A nanobody against acetolactate synthase from Paracoccaceae

The starting design was a 115-residue nanobody that sat with its CDR3 loop against the strands and neighbouring loops of its target, acetolactate synthase from Paracoccaceae. Every structure here was computed, and every verdict on binding is a prediction from a modelled interface rather than a measurement.

The target sequence: MAVPSGQAVSLQDVIWNVPGPEGMTLRFRFLAPGIAPGGGVDFDTASADMQHLCDSFALPRIAAQGPHPEQVIISMSDVAVAFGEAAPEATQYFEAFRIEDGACIWEIY

The starting nanobody: QVQLQESGGGLVQPGGSLRLSCAASGSSISGYRVGWYRQPPGKQREWVATISIGGSTRYADSVKGRFAISRDNAKNTVYLQMNDLKPEDTAVYYCNADSPWSSSWGQGTQVTVSS

This is the structural model for those sequences.
């Protein structure tokens, strides 16, 4: 999917923090090989891409599903990592957002 | 990796107060966002409160003004102060230590609000 940096990005999975679509936190987890050391995508660049992914990818999907989460987490990993598994050699970034007036507003995690 | 243990639950009269503790081991709690959740009898687990890594707090509408979440990273512990307790607050309370990559849960502590 397209992001401002032009890096390759794909969705790994989507996780609620509790069962069902009415959870407090909805997490969109992406693969982005370019964030690896030496891959050319630093955190500031990835952060802009994650804002875009919240606005253009996550938000339309949340609106289609009904109830809003209180917080949306967008994350990137350079390699696929199972949720809950330790990945000390993976490079991983994330940002948190709330949904306000049809937009993702960045907030502290 | 992080292990969590809740304590401080019990039986209390309506209008009373309790303080729950969520003690972490195996890893520092300072790297985690921590939330309190509760499961009322016969219902699904529901969110109560969250404290960010930086200390910002958020609350479910049903507990705003009555509950306060706090963290003490030096003691590796997160607290939930519950005031003006009501029968509908009766539940098993769980803490959760969360990161983008993992989520760890405690075993739960029972809170019963009854006359």
């Amino acid at each position: 999917m397209a992001v401002p940096s032009g890096q390759a990005v794909s969705l790994q999975d989507v996780i609620w923090n509790v069962p069902g679509p009415e959870g407090m936190t909805l997490r969109f987890r992406f693969l982005a090989p370019g964030i690896a050391p030496g891959g050319g995508v630093d955190f500031d660049t990835a952060s802009a891409d994650m804002q875009h992914l919240c606005d253009s990818f996550a938000l339309p999907r949340i609106a289609a599903q009904g109830p809003h989460p209180e917080q949306v987490i967008i994350s990137m990993s350079d390699v696929a990592v199972a949720f809950g598994e330790a990945a000390p050699e993976a490079t991983q970034y994330f940002e948190a957002f709330r949904i306000e007036d049809g937009a993702c507003i960045w907030e502290i995690y | 990796q992080v292990q969590l243990q809740e304590s401080g639950g019990g039986l209390v009269q309506p209008g009373g107060s309790l303080r729950l503790s969520c003690a972490a081991s195996g890893s520092s709690i300072s790297g985690y966002r921590v939330g309190w959740y509760r499961q009322p009898p016969g219902k699904q687990r529901e969110w109560v409160a969250t404290i960010s890594i930086g200390g910002s707090t958020r609350y479910a509408d049903s507990v705003k003004g009555r509950f306060a979440i706090s963290r003490d990273n030096a003691k590796n512990t997160v607290y939930l102060q519950m005031n003006d307790l009501k029968p509908e607050d009766t539940a098993v309370y769980y803490c959760n230590a969360d990161s983008p990559w993992s989520s760890s849960w405690g075993q739960g502590t029972q809170v019963t609000v009854s006359s």

Numbering runs sequentially along each chain, not by an antibody scheme. In CDR3, the binder's Asp98 formed a salt bridge with target Arg27, while its Pro100 and Trp101 lay against a largely aromatic patch around target Phe94. From CDR1, Arg33 reached the target's Thr25 and Gln71, and from CDR2, Ile53 touched target Tyr109 and Arg58 paired with target Glu70. The framework's Trp47 rested on target Met24. This design was the first lead, and each step altered whichever design led at the time.

I'd call p.Ser103Arg, the first step, a heavy loser for predicted binding. Ser103 in CDR3 had nestled against the target's Phe83, and with arginine the complex could not be modelled reliably. A long, charged side chain may have been hard to accommodate beside that ring.

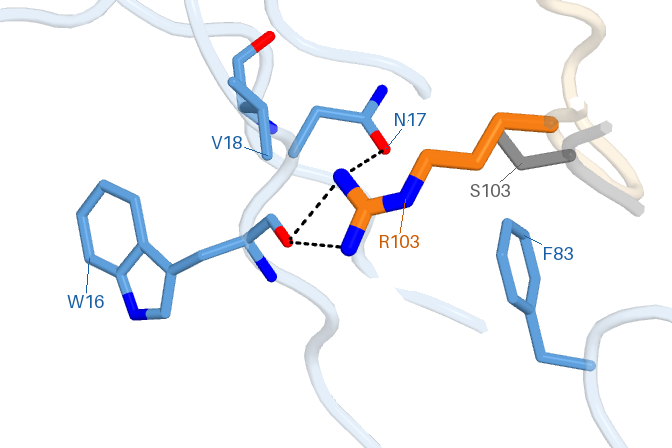
The p.Ser103Arg replacement near target Trp16, Asn17, Val18 and Phe83, with the old side chain gray, the new one orange and target residues blue. The close-ups each come from a single predicted structure, whose polar contacts are dashed; the discussion ignores those that don't recur across predictions.

The p.Trp101Gln variant's predicted affinity sank below the current lead's. The CDR3 tryptophan had spread across the target's Ser75, Gln92, Tyr93 and Phe94. Glutamine kept the backbone hydrogen bond to target Gly84, touched Val81 and hydrogen-bonded to Arg29 and Gln92, but left the aromatic residues. Polar bonds apparently could not replace a broad ring surface.

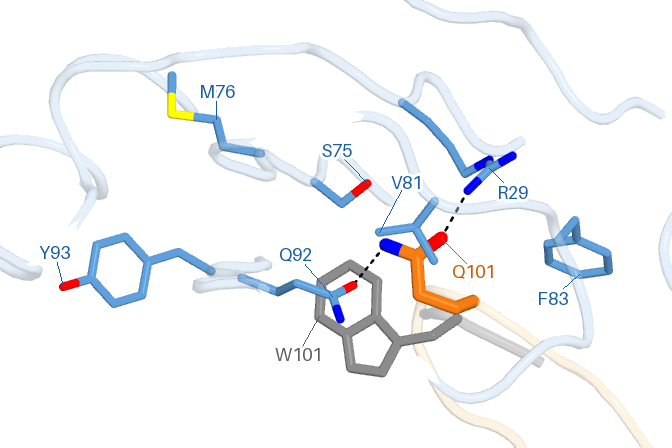
The p.Trp101Gln replacement among target Arg29, Ser75, Val81, Gln92 and Tyr93.

Next came p.Ser102Met, and the resulting binder was predicted to be looser than the current lead. Both side chains at this CDR3 position leaned on the target's Gly84, so the contacts did not explain the loss.

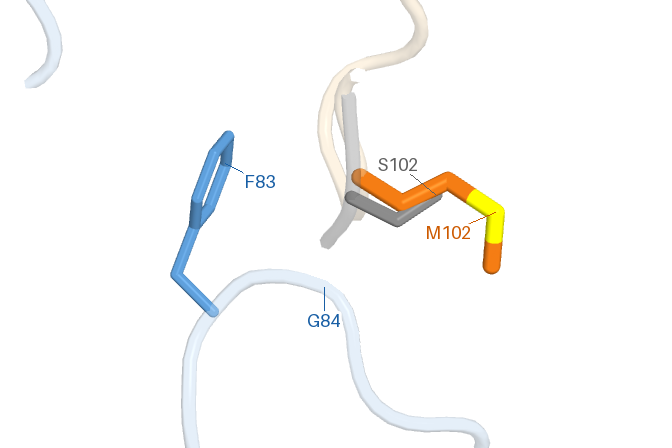
The p.Ser102Met replacement beside target Phe83 and Gly84.

I'd call p.Arg33Gln a winner for predicted binding. The CDR1 arginine had hydrogen-bonded to target Thr25 and Gln71, but held its positive charge near the target's Arg27. Glutamine kept the Gln71 bond and the contact with target Tyr109, and I infer that relieving the repulsion helped. The binder's Trp47 and Thr50 also gained contacts with target Glu70 and Met24, respectively, although Arg58 lost its salt bridge and Glu46 neared the like-charged target Glu22. This variant became the current lead.

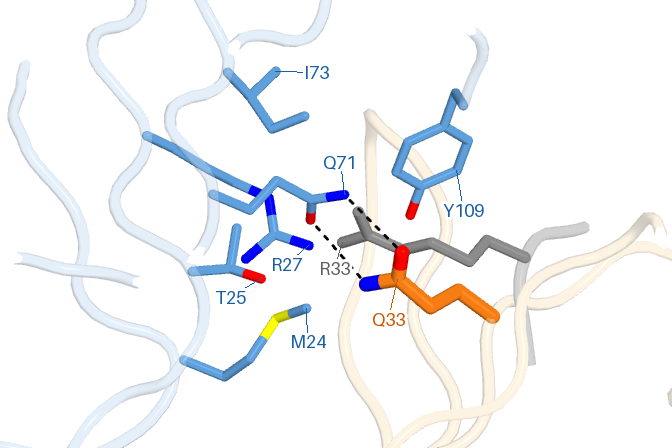
The p.Arg33Gln replacement with target Thr25, Arg27, Gln71 and Tyr109.

The p.Thr50Phe/p.Pro100Glu variant's computed affinity fell far below the current lead's. Thr50 in CDR2 had touched target Met24, and Pro100 had fitted against target Phe94 and Tyr109. No dependable placement emerged for the variant. Added bulk at one site or a charge beside aromatic rings at the other could have been responsible.

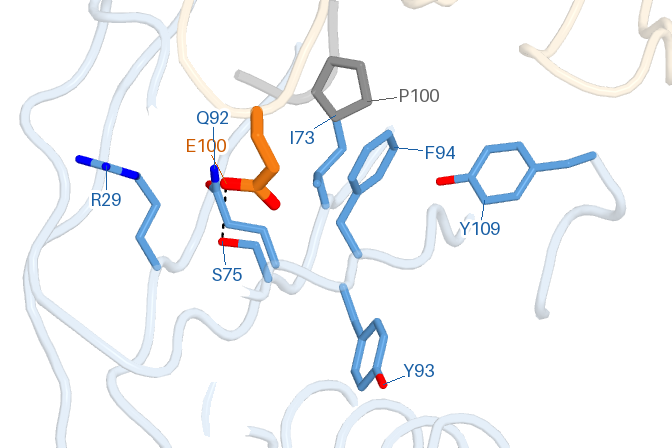
The p.Pro100Glu replacement near target Arg29, Gln92, Phe94 and Tyr109.

With p.Gln33Ala, the binder was modelled as much looser than the current lead. Alanine could not hydrogen-bond to target Gln71 and only grazed Tyr109, and the contacts recently gained by the binder's Trp47 and Thr50 disappeared. Removing the charge was evidently not enough: this position seemed to need reach and a polar tip too.

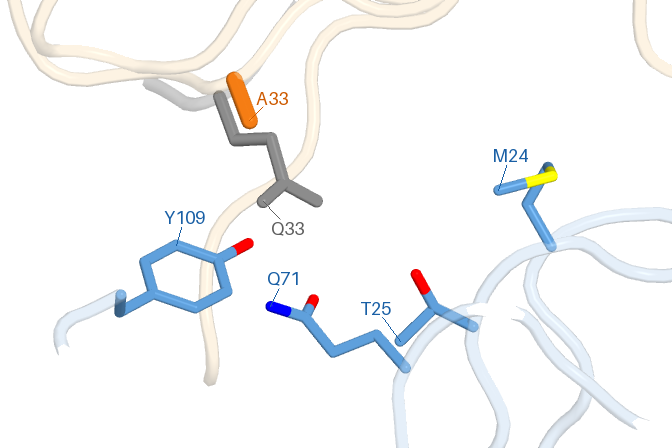
The p.Gln33Ala replacement with target Met24, Thr25, Gln71 and Tyr109.

I'd call p.Gln33Phe/p.Trp101Leu a major loser for predicted binding. The variant had no trustworthy bound arrangement. Phenylalanine cannot make glutamine's hydrogen bond to target Gln71, and leucine offers the target's Tyr93 and Phe94 less surface than tryptophan, but the two effects could not be separated.

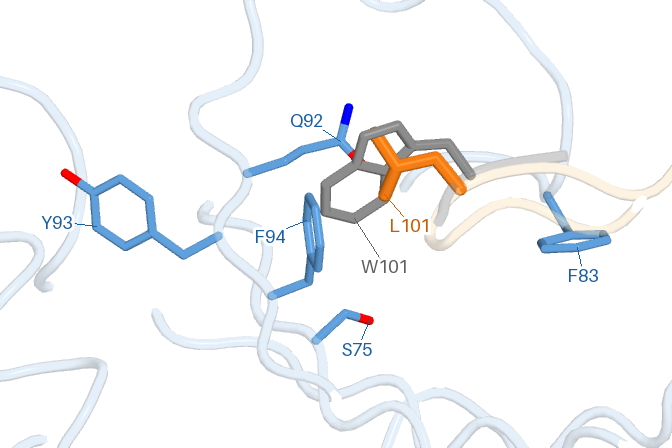
The p.Trp101Leu replacement near target Ser75, Gln92, Tyr93 and Phe94.

The p.Ser103Gly variant's expected affinity dropped far below the current lead's. Glycine removed the side chain that had met target Phe83, and the binder's position became uncertain. Since arginine had also fared badly, crowding could not be the whole story, and serine may have supplied both a close fit and some restraint on the loop.

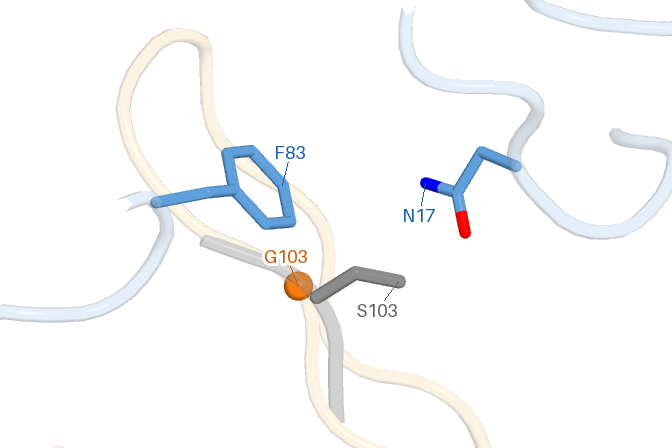
The p.Ser103Gly replacement near target Asn17 and Phe83.

The next step was p.Pro100Arg, which gave a far looser predicted binder than the current lead. No convincing complex was found. Proline had set a compact nonpolar ring against target Phe94 and Tyr109, and it also restricts the backbone; a flexible, charged arginine probably sacrificed both advantages.

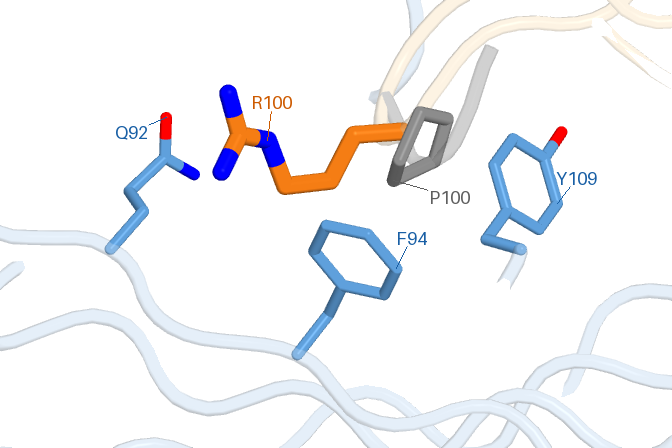
The p.Pro100Arg replacement, laid onto the earlier design's pose, with target Gln92, Phe94 and Tyr109.

I'd call p.Ser52Met a winner for modelled binding. This CDR2 serine had only brushed target Tyr109, whereas methionine settled against the target's Met24, and the framework's Tyr37 gained contact with target Asn17. A longer, pliable hydrophobic side chain plausibly covered surface that serine could not reach. The replacement was carried forward.

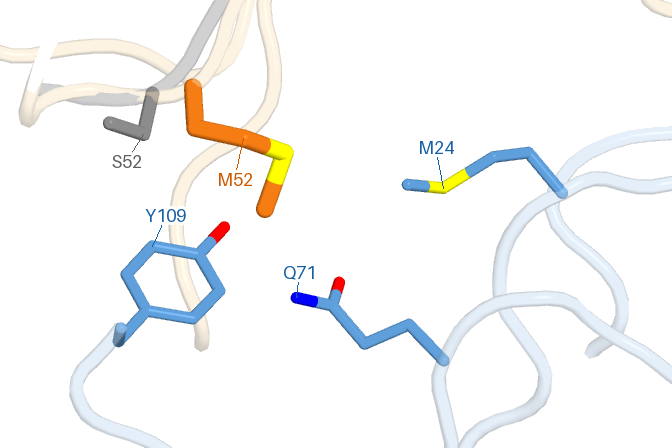
The p.Ser52Met replacement with target Met24, Gln71 and Tyr109.

The p.Gly54Leu/p.Ser99Thr variant's predicted affinity rose above the current lead's. Gly54 in CDR2 had lacked a steady partner, and leucine supplied a hydrophobic contact with target Ile108. In CDR3, Thr99 kept serine's backbone hydrogen bond to target Arg27 but lost the one to Tyr109. Elsewhere, the binder's Gln33 gained a hydrogen bond to target Thr25, its Pro100 a backbone bond to Arg27 and its Gln44 a contact with Pro19, while Arg58, Asp98 and Trp105 gave up interactions. Neither replacement could be credited alone, and both entered the current lead.

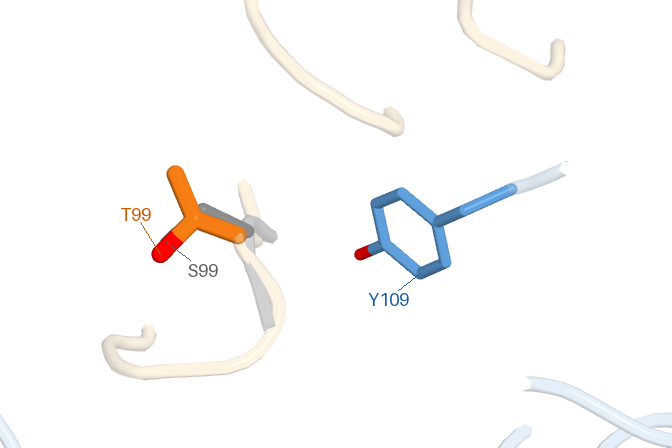
The p.Ser99Thr replacement beside target Tyr109.

With p.Leu54Phe/p.Pro100His, the binder was predicted to be far looser than the current lead. The model could not settle on a bound position. The pair disturbed both leucine's contact with target Ile108 and proline's fit against target Phe94 and Tyr109, and this step alone could not assign the blame.

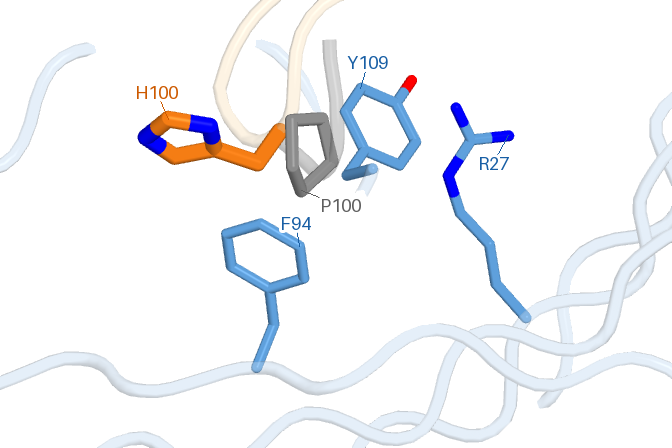
The p.Pro100His replacement, laid onto the earlier design's pose, with target Arg27, Phe94 and Tyr109.

I'd call p.Met52Ala/p.Pro100Arg a severe loser for computed binding. It yielded no credible complex. Alanine presumably fell short of target Met24, but arginine in place of Pro100 had already been damaging by itself, so little could be learned about position 52.

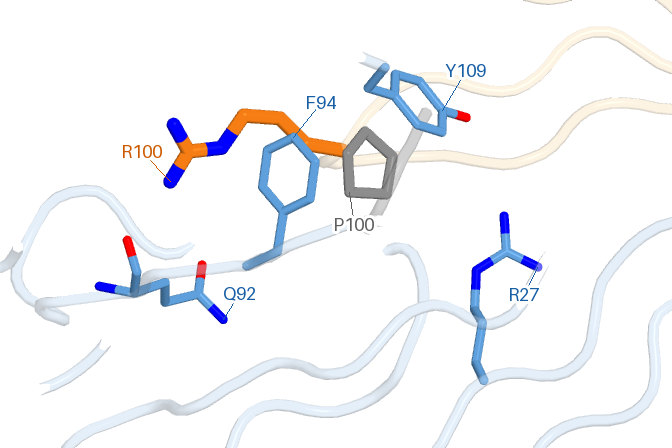
The p.Pro100Arg replacement, superimposed on the earlier design's pose, with target Arg27, Gln92, Phe94 and Tyr109.

The p.Thr99Pro variant's predicted affinity sank far beneath the current lead's. Thr99 had made a backbone hydrogen bond with target Arg27, and the variant could not be placed with any assurance. Proline lacks a backbone amide hydrogen and limits the chain's angles, so it may have distorted this stretch of CDR3.

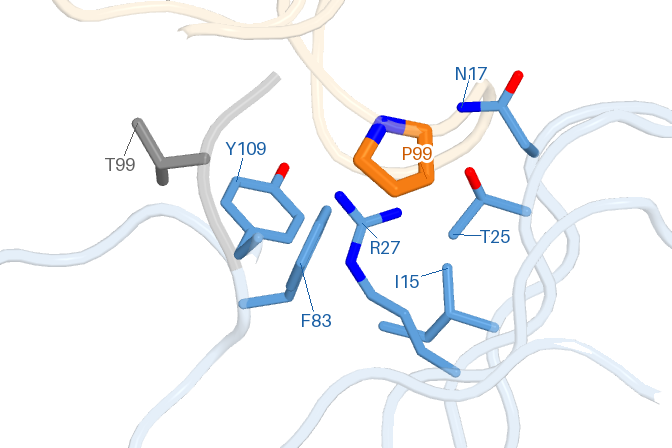
The p.Thr99Pro replacement, laid onto the earlier design's pose, near target Asn17, Thr25, Arg27 and Tyr109.

Then came p.Gln33Arg, and the resulting binder was modelled as far looser than the current lead. The restored arginine kept the hydrogen bonds to target Thr25 and Gln71 and even added contact with Met24, while the binder's Asp98 and Thr99 regained bonds to target Tyr109. But its charge again sat near target Arg27, and the binder's Gln44 left target Pro19. That strengthened the inference that repulsion outweighed the extra contacts.

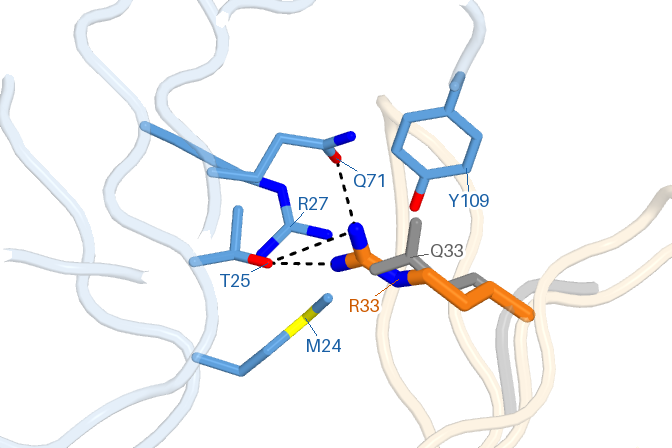
The p.Gln33Arg replacement with target Met24, Thr25, Arg27, Gln71 and Tyr109.

I'd call p.Pro100Arg, now applied alone to the current lead, a heavy loser for predicted binding. Once more the complex was poorly defined. The contacts added since its first test apparently could not compensate for losing proline against target Phe94 and Tyr109.

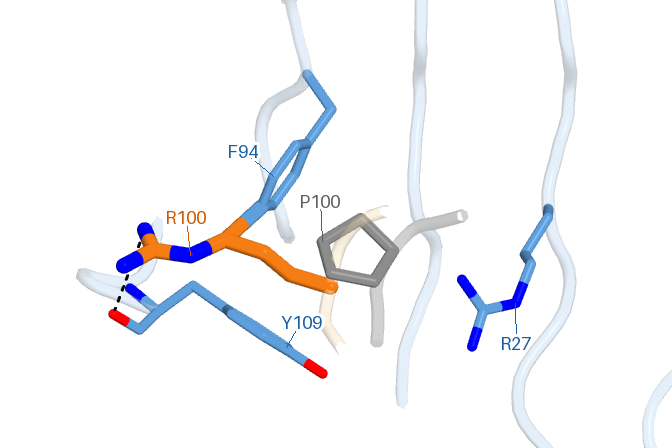
The p.Pro100Arg replacement near target Arg27, Phe94 and Tyr109.

The p.Leu54Phe variant's predicted affinity stayed about level with the current lead's. Phenylalanine lay against target Ile108 just as leucine had, suggesting that either hydrophobic shape would serve. This also pointed to His100 as the likelier culprit in the earlier pair. Leucine was retained.

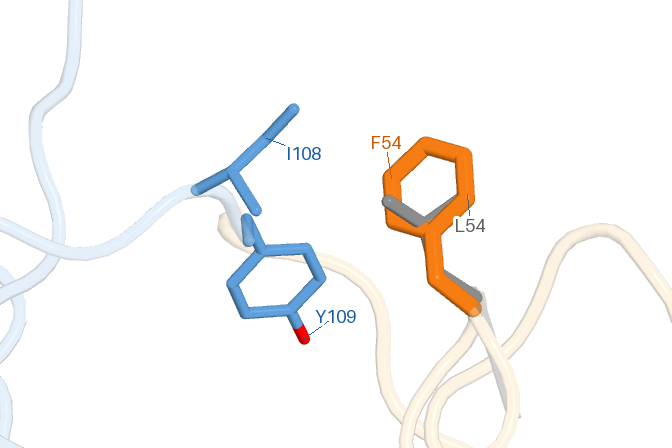
The p.Leu54Phe replacement beside target Ile108 and Tyr109.

With p.Trp101Ser, the binder was expected to be much looser than the current lead. No reliable binding mode remained. Serine is too small to span the target's Ser75, Gln92, Tyr93 and Phe94, which fitted the earlier suggestion that this site needed tryptophan's breadth.

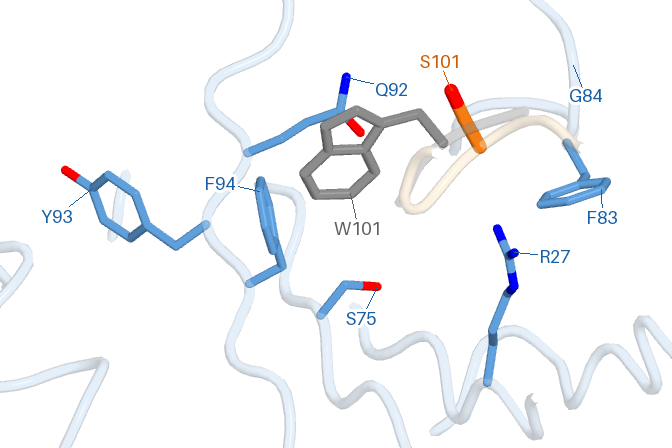
The p.Trp101Ser replacement near target Ser75, Gly84, Gln92, Tyr93 and Phe94.

I'd call p.Thr50Leu a loser for predicted binding. Leucine touched target Met24 as threonine had, but the binder's Gln33 lost its bond to target Thr25, and its Tyr37 and Gln44 left target Asn17 and Pro19. The binder's Arg58 and Trp105 regained contacts, yet the larger side chain seemed to have shifted the fit unfavorably.

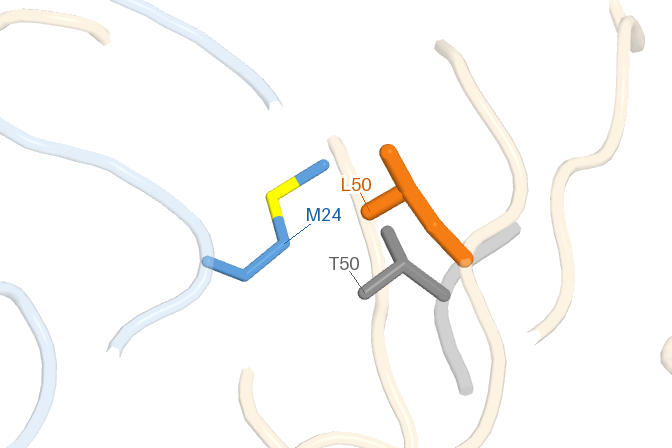
The p.Thr50Leu replacement beside target Met24.

The best design overall therefore carried p.Arg33Gln/p.Ser52Met/p.Gly54Leu/p.Ser99Thr. It was predicted to bind far better than the start, with a confidently modelled interface.

Its sequence: QVQLQESGGGLVQPGGSLRLSCAASGSSISGYQVGWYRQPPGKQREWVATIMILGSTRYADSVKGRFAISRDNAKNTVYLQMNDLKPEDTAVYYCNADTPWSSSWGQGTQVTVSS

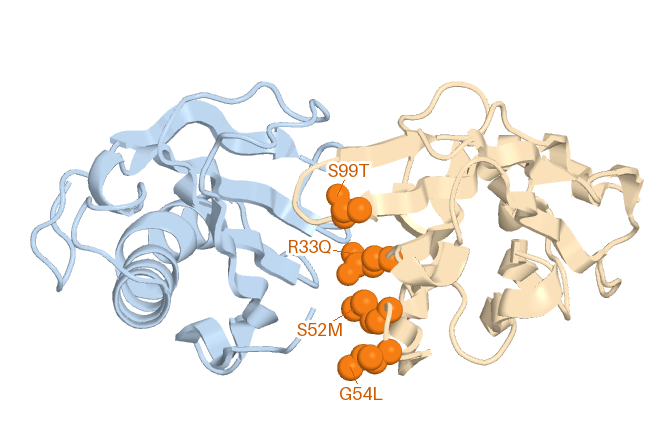
The whole final complex, with the target pale blue, the binder pale orange and the side chains that differ from the start as orange spheres.

What did this target want? The predictions favored a CDR3 with rigid Pro100 against target Phe94 and Tyr109, broad Trp101 across the patch around target Tyr93, and serines at 102 and 103 beside target Gly84 and Phe83. Binder Asp98 paired with target Arg27 and Arg58 with target Glu70 and Glu107, though neither was varied. At binder position 33, they favored a neutral, polar side chain long enough to reach target Thr25 and Gln71. In CDR2, they favored a modest Thr50 and a hydrophobic Met52 against target Met24, with leucine or phenylalanine at 54 against target Ile108. They argued against arginine or alanine at 33, extra bulk at 50, proline at 99, and giving up the proline, tryptophan or serines from 100 to 103.